User: My target is a PAS domain-containing protein from Streptomycetaceae: MSHSLPGTATAPDPALQGWGAAVEWDLLRDTVQWSPAAYPLLARDPGLGPLTLDQLPAQLVPQDRPVLRRMVTEALVHGRPVEGVVRVDRGPGQSPVHCAGRARRGPDGQVVSLRLVLSPR
The starting binder is an antibody Fv: VH: QVQLVQSGAEVKKPGSSVKVSCKASGGSFNSFIVHWVRQAPGQGLEYLGYIDLSKGTINYNEKFKGRVTITADKSTSTAYMELSSLRSEDTAVYYCARILNFDGLDLHDYWGQGTMVTVSS VL: DVVMTQSPLSLPVTLGQPASISCRSSQSLVDSEGESDLYWFQQRPGQSPRRLIYKASNRFSGVPDRFSGSGSGTDFTLKISRVEAEDVGVYYCMQSLQFPRTFGQGTKLEIK

Folding the sequences together gives this model.
């Protein structure tokens, strides 16, 4: 849609699209994968590695822990897609992060992983 | 799909010890609590204790104080329960269960197939 | 330890008829959020236990809606609106508010 100025700026780098960060917890293998963009969104030092799912509430303002709990319950217990906004605690401030995702089920119907896409709000 | 595979059935003499293993096939226990429960023949379920690898905590049912030891080996994704000073009333099927506890709620679990331990002279 | 008492311990039921199982705790199971920390399990013959209900009244995914839980505090009930052959097994309540987790004695559901 937008028109580019003359020059070489008409084709943005694929990494510059407005895509969010991805986080995934593999509940079968008990492994965690965070895309690099997830760390700044969740106020996590990449040198410390990703958080497990049970550690994630500590990154949020206390008032938003119930919002996260409801999303996780809907995904893991009820198998429903989830969407919500949670505020990440920055110490003197906070930043809202939009979360969307769903659990993946195996052939027996049991939940095997949870994947969330995160983006700044 | 993850299977929790427990070690095979054992026959033990009174006064001896048994060590039951519980291995996650294709996964680990890093973000889960591993619980141990037993069931004597024709009887109900009885809770033994747990190990929480992410928090580094272990807790035992006081009823088994001094006789039960729960450990885990992260490199092999295997949890162990050892019961010492065996008595005939310890004859039971022993189960392990890998449970995701999120913010105080058990949301997701996998159970082992059970290990029959028979204590007889 | 919190003592969990179930009744009846044996429950023969005609296919298609309702079944009701009572569970009572020796102390309140209400947590700091006001919910009762009570689970129901089903154990079919020869199988590991399967969770049915959490927080007294909420079904886990895959549990048929003919199962319902109710109650709070110290008195709880599991109901099966129309018993089917696959429902044969032993049903347990369990509290997880206080360590150690404790189970009721079990209710053996059989088809008459």
């Amino acid at each position: 849609m937008s028109h580019s100025l003359p020059g070489t700026a008409t084709a943005p780098d694929p990494a510059l699209q407005g895509w969010g960060a991805a986080v995934e917890w593999d509940l079968l293998r008990d492994t965690v994968q965070w895309s690099p963009a997830a760390y700044p969104l969740l106020a996590r030092d990449p040198g410390l590695g990703p958080l497990t799912l049970d550690q994630l509430p500590a990154q949020l303002v206390p008032q938003d822990r119930p919002v996260l709990r409801r999303m996780v319950t809907e995904a893991l217990v009820h198998g429903r897609p989830v969407e919500g906004v949670v505020r990440v605690d920055r110490g003197p401030g906070q930043s809202p992060v939009h979360c969307a995702g769903r659990a993946r089920r195996g052939p027996d119907g049991q939940v095997v992983s949870l994947r969330l896409v995160l983006s700044p709000r | 799909q993850v299977q929790l595979v427990q070690s095979g059935a054992e026959v033990k003499k009174p006064g001896s010890s048994v060590k039951v293993s519980c291995k996650a096939s294709g996964g680990s226990f890093n973000s889960f609590i591993v619980h141990w429960v037993r069931q004597a023949p024709g009887q109900g379920l009885e809770y033994l204790g747990y190990i929480d690898l992410s928090k580094g905590t272990i807790n035992y049912n006081e009823k088994f104080k001094g006789r039960v030891t729960i450990t885990a080996d992260k490199s092999t994704s295997t949890a162990y329960m050892e019961l010492s000073s065996l008595r005939s009333e310890d004859t039971a099927v022993y189960y392990c269960a890998r449970i995701l506890n999120f913010d105080g709620l058990d949301l997701h679990d996998y159970w082992g197939q059970g290990t029959m331990v028979t204590v007889s002279s | 330890d919190v003592v969990m008492t179930q009744s009846p311990l044996s429950l023969p039921v005609t296919l298609g008829q309702p079944a009701s199982i009572s569970c009572r705790s020796s102390q309140s199971l209400v947590d700091s959020e006001g919910e009762s920390d009570l689970y129901w399990f089903q154990q079919r013959p020869g199988q590991s236990p399967r969770r049915l209900i959490y927080k007294a009244s909420n079904r886990f995914s895959g549990v048929p809606d003919r199962f319902s839980g109710s109650g709070s505090g110290t008195d709880f009930t599991l109901k099966i609106s129309r018993v089917e052959a696959e429902d044969v097994g032993v049903y347990y309540c369990m509290q997880s508010l206080q360590f150690p987790r404790t189970f009721g004695q079990g209710t053996k559901l059989e088809i008459k």
How does it sit on the target?

Advisor: Every structure and effect here comes from a computed prediction of the interface, not from measurement. H: and L: mark the binder's heavy and light chains, target residues have no prefix, and numbering is sequential along each chain.

In CDR-H1, H:S28, H:N30 and H:S31 hydrogen-bond to target D30, while H:S54 in CDR-H2 bonds to D54. In CDR-H3, H:R98 bonds to the L27 backbone, and H:F102 nestles among L53, D54, P57, L68, R69 and V72 on the target's helices. On the light chain, L:Y54 meets V77 and H78, and L:S61 bonds to R105.

User: Is binding up, down or flat after H:L105→D?

Advisor: Down, and the predicted drop is large. This CDR-H3 leucine only grazes T73, yet with aspartate the binder cannot be placed reliably. Such a slight contact does not explain the loss. The starting design remains the baseline.

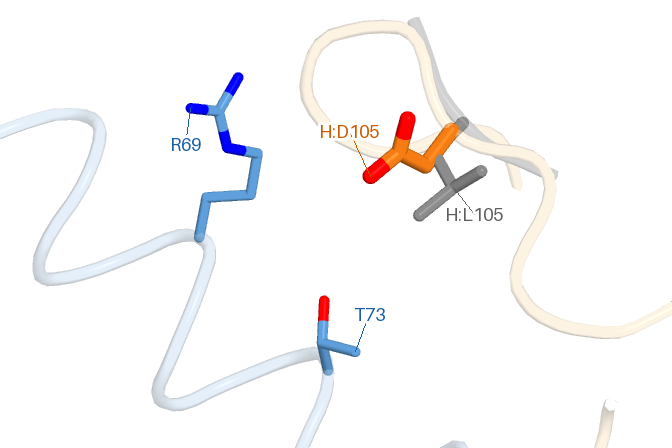
H:L105→D near target R69 and T73, with the old side chain gray, the new one orange and target residues blue. These views use one predicted model apiece and draw its polar contacts as dashes; the text counts only contacts that most of the models share.

User: How does binding shift, if at all, with H:D103→E?

Advisor: It shifts sharply upward in the prediction. The CDR-H3 aspartate forms a salt bridge with R69, whereas glutamate lies against both R69 and P57 without that bridge. Its extra methylene may let it fit the helical surface better while keeping a negative charge near the arginine. This candidate becomes the baseline.

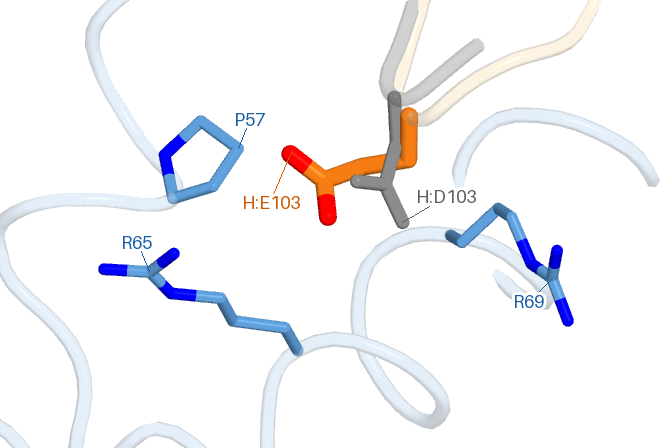
H:D103→E with target P57, R65 and R69.

User: What is the verdict on H:L105→Y with H:L107→F?

Advisor: Predicted to be severely detrimental. In the baseline's CDR-H3, H:L105 brushes T73 and H:L107 rests on V77, but with both changed no dependable pose emerges. The aromatic rings may be too bulky beside this helix, though either change could be responsible. The baseline stays.

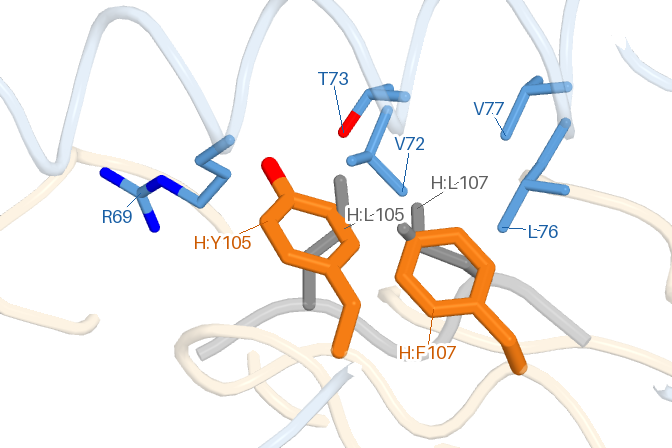
H:L105→Y and H:L107→F with target R69, V72, T73, L76 and V77.

User: Does combining H:L107→I, H:Y110→T and L:F60→D strengthen or weaken the complex?

Advisor: It greatly weakens the modelled complex. H:I107 keeps V77 and adds L76, H:T110 loses the tyrosine's faint contact from CDR-H3 to Q110, and L:D60 in CDR-L2 skims V77 as the phenylalanine does.

Elsewhere, H:L105 settles onto T73, but H:S31 leaves T52, H:F32 leaves D30, and H:R98 loses a hydrogen bond to the L28 backbone. Those indirect losses may explain the drop. None of the changes is kept.

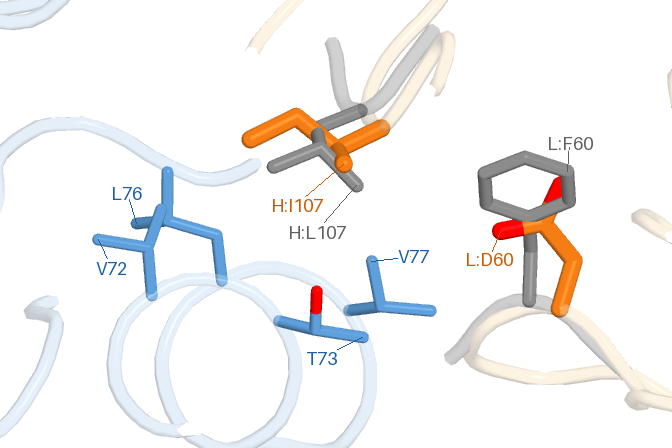
H:L107→I and L:F60→D with target V72, T73, L76 and V77.

User: With H:S54→R and L:E33→D, does the binder hold on as well as before?

Advisor: Yes, and it is predicted to hold better. Where serine offers a hydrogen bond to D54, H:R54 forms a salt bridge with it, bonds to T52 and leans on Q55. In CDR-L1, L:D33 turns a marginal contact with R69 into a salt bridge. H:H108 also gains a bond to the V111 backbone.

Both changes pair opposite charges, so either or both may help. They join H:E103 in the baseline.

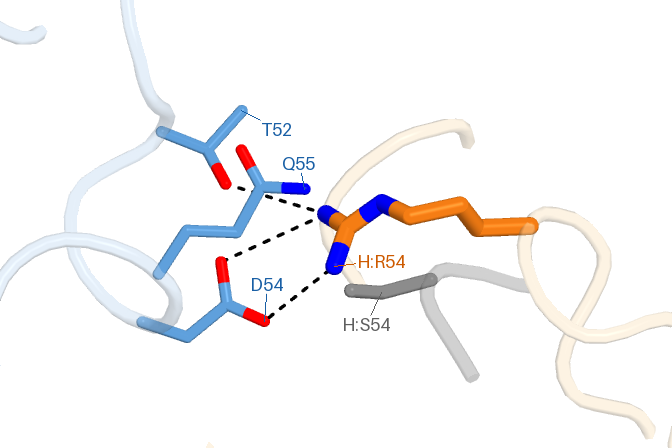
H:S54→R with target T52, D54 and Q55.

User: Up, down or flat after H:G27→T plus H:E103→N?

Advisor: Far down, as computed. In CDR-H1, glycine lightly touches L28 and R29, and threonine only L28. H:N103 stays against R69 and bonds to D54 through its backbone, but gives up P57 and the salt bridge that glutamate makes with R65 in this baseline.

The binder shifts, bringing L:D33 against P66 and R69 while H:S28 and H:N30 lose bonds to D30. The missing charge is a plausible cause, but the glycine change cannot be excluded. The baseline stands.

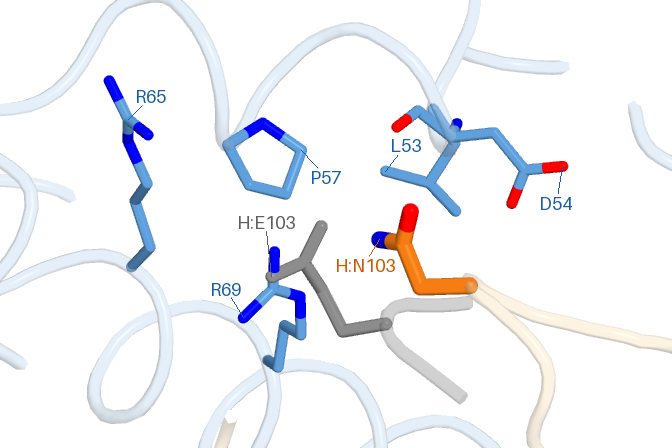
H:E103→N with target D54, P57, R65 and R69.

User: Which way, if any, does H:N30→Q shift binding?

Advisor: Predicted binding shifts steeply downward. The backbone of H:N30 bonds to D30, while glutamine hardly reaches that residue. Also lost are the bonds from H:S28 to D30 and H:H108 to V111, and the contact of H:F32 with L27. Because its own bond uses the backbone, asparagine probably helps by shaping CDR-H1. It stays in the baseline.

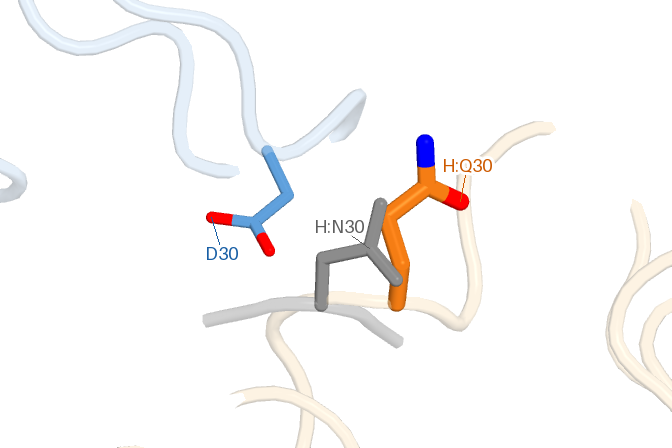
H:N30→Q with target D30.

User: Your verdict on H:F102→L, L:Y54→L and L:F60→E together?

Advisor: Highly detrimental in the prediction. In the baseline, H:F102 fills the patch between the helices, framework residue L:Y54 covers T73, V77 and H78 and bonds to H78, and L:F60 lies on V77. The candidate has no trustworthy pose. Removing these rings likely strips cover from a largely nonpolar surface, though their separate shares are unknown. The baseline is unchanged.

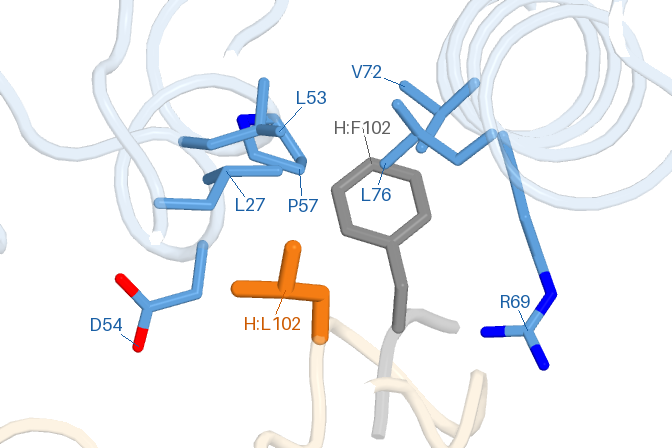
H:F102→L with target L53, D54, P57, R69 and V72.

User: Do H:S28→T, H:N30→S and H:R54→S strengthen or weaken the complex?

Advisor: They are expected to weaken it greatly. H:T28 keeps only a glancing contact with D30 in place of a hydrogen bond, H:S30 loses the backbone bond to D30, and H:S54 lets go of T52, D54 and Q55. H:S31 loses its bonds to D30 as well. New contacts, including a salt bridge from H:R98 to D30, apparently cannot compensate, and the candidate is set aside.

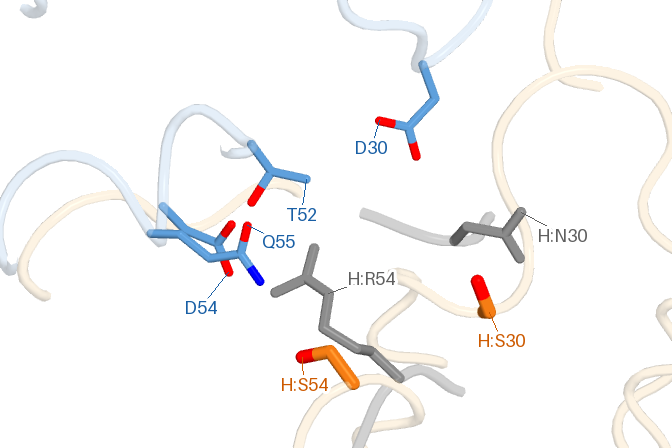
H:R54→S and H:N30→S with target D30, T52, D54 and Q55.

User: Does a candidate with H:F29→L and H:H108→V hold on as well as the baseline?

Advisor: Yes, about as well, by prediction. In CDR-H1, H:L29 makes a backbone bond to D30, which phenylalanine merely brushes. H:V108 rests on L76, giving up histidine's contacts with L27 and V111, including the hydrogen bond. Gains and losses may cancel, or both changes may matter little. The baseline stays as it is.

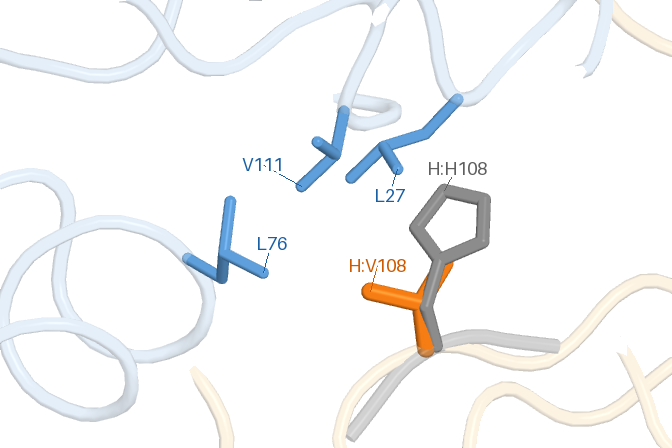
H:H108→V with target L27, L76 and V111.

User: Up, down or flat with H:F29→L, H:I33→P and L:S61→L?

Advisor: Up, in the prediction. In CDR-L2, L:L61 keeps serine's backbone bond with V77 and its contact with H78, and lies against R105 instead of hydrogen-bonding to it. Leucine may suit the nonpolar stem of that arginine. In CDR-H1, position H:29 grazes D30 and H:33 has no lasting target contact, both before and after.

Nearby, H:S28 gains bonds to the backbones of R29 and D30, perhaps reflecting a reshaped loop. H:L107 trades L76 for V72, while H:F32 leaves D30 and H:R54 loses its bond to T52. No single change can take the credit, and all three enter the baseline.

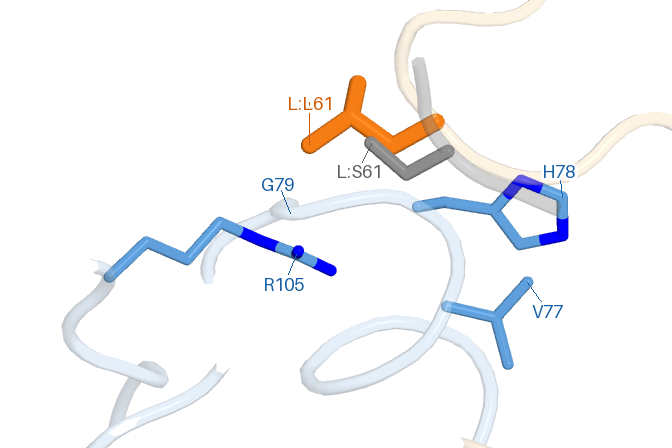
L:S61→L with target V77, H78, G79 and R105.

User: How does binding shift, if at all, with H:N30→L?

Advisor: It shifts far downward, as modelled. The backbone bond to D30 fades to a slight touch. H:G26 also loses its bond to R29, H:R98 its bond to L28, and H:H108 its contact with Q110. Leucine is close to asparagine in size and glutamine shares its amide, so the loop seems to need that length and polarity together. The baseline keeps H:N30.

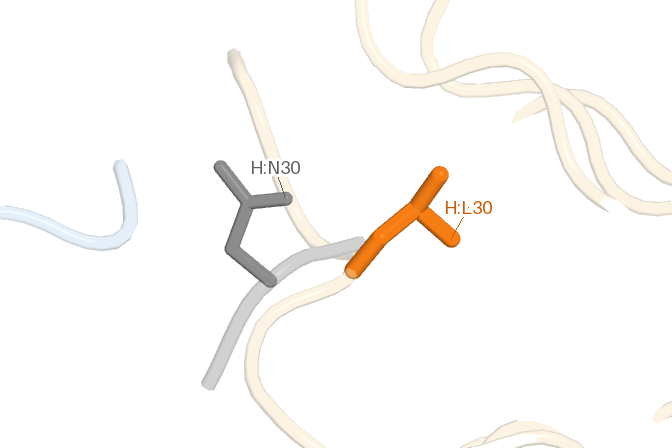
H:N30→L, with the previous binder laid onto the new pose.

User: And the verdict on H:N30→S with H:R98→I?

Advisor: Strongly detrimental to predicted binding. H:N30 bonds to D30 and H:R98 to the backbones of L27 and L28, but neither replacement keeps a stable contact, and the binder sits differently. Isoleucine's side chain cannot donate hydrogen bonds as arginine's does, although losing the asparagine might be enough alone. Neither change is kept.

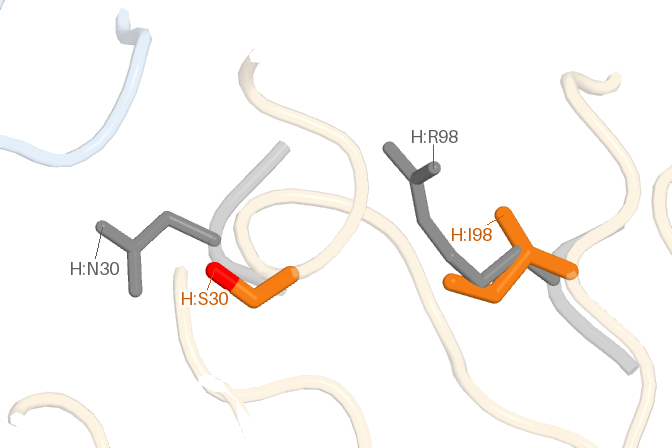
H:R98→I and H:N30→S, with the previous binder laid onto the new pose.

User: Do H:N30→S, H:H108→E and L:E35→R strengthen or weaken the complex?

Advisor: They weaken the predicted complex severely, leaving no reliable pose. In the baseline, H:N30 bonds to D30, H:H108 meets Q110 and V111, and L:E35 in CDR-L1 forms a salt bridge with R69. An arginine there could repel R69, but that effect cannot be separated from the other changes. The baseline holds.

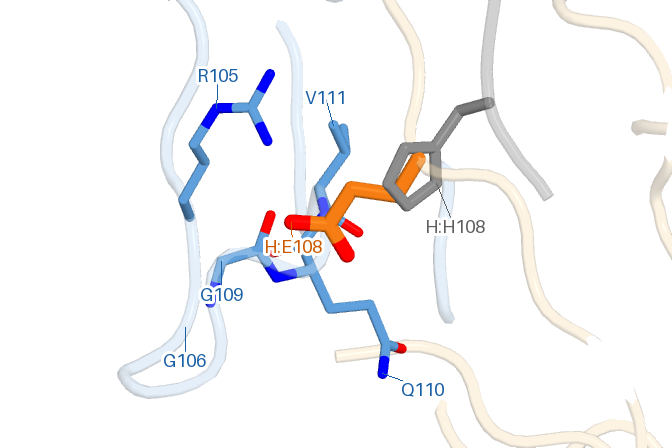
H:H108→E, laid onto the earlier design's pose, with target R105, Q110 and V111.

User: Which design is best overall?

Advisor: The one carrying H:F29→L, H:I33→P, H:S54→R, H:D103→E, L:E33→D and L:S61→L. Its interface is confidently modelled, and its predicted binding is far better than the start's.

Its sequence is: VH: QVQLVQSGAEVKKPGSSVKVSCKASGGSLNSFPVHWVRQAPGQGLEYLGYIDLRKGTINYNEKFKGRVTITADKSTSTAYMELSSLRSEDTAVYYCARILNFEGLDLHDYWGQGTMVTVSS VL: DVVMTQSPLSLPVTLGQPASISCRSSQSLVDSDGESDLYWFQQRPGQSPRRLIYKASNRFLGVPDRFSGSGSGTDFTLKISRVEAEDVGVYYCMQSLQFPRTFGQGTKLEIK

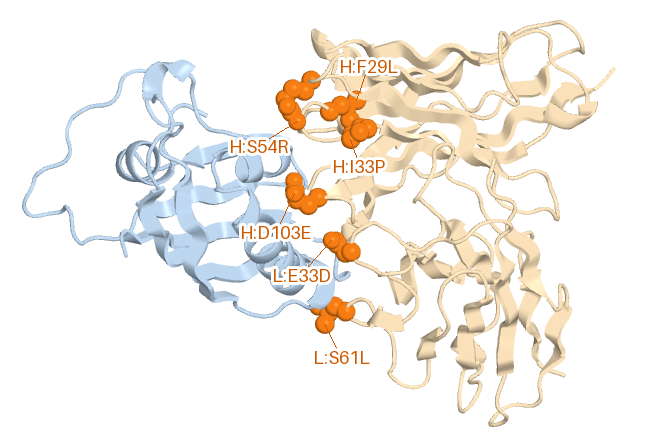
The whole final complex, with the target pale blue, the binder pale orange and side chains that differ from the start as orange spheres.

User: What does this target want from a binder?

Advisor: Along L27 to D30, the predictions favor hydrogen bonding from H:S28, H:N30, H:S31 and H:R98. Asparagine at H:30 has the clearest support, from changes made alone.

Around the helices, they favor complementary charges: glutamate over aspartate at H:103, acidic L:D33 and L:E35 facing R69, and H:R54 facing D54. They also favor nonpolar cover, with aromatic H:F102 between the helices, H:L107, L:Y54 and L:F60 around V77, and L:L61 against H78 and R105. Apart from H:E103, these preferences rest on contacts and grouped changes, so they are less certain.

The predictions argue against replacing H:N30 or putting aspartate at H:105. More tentatively, they disfavor bulky rings at both H:105 and H:107, removing the interface aromatics or H:R98, and neutralizing or reversing the negative charges around R69.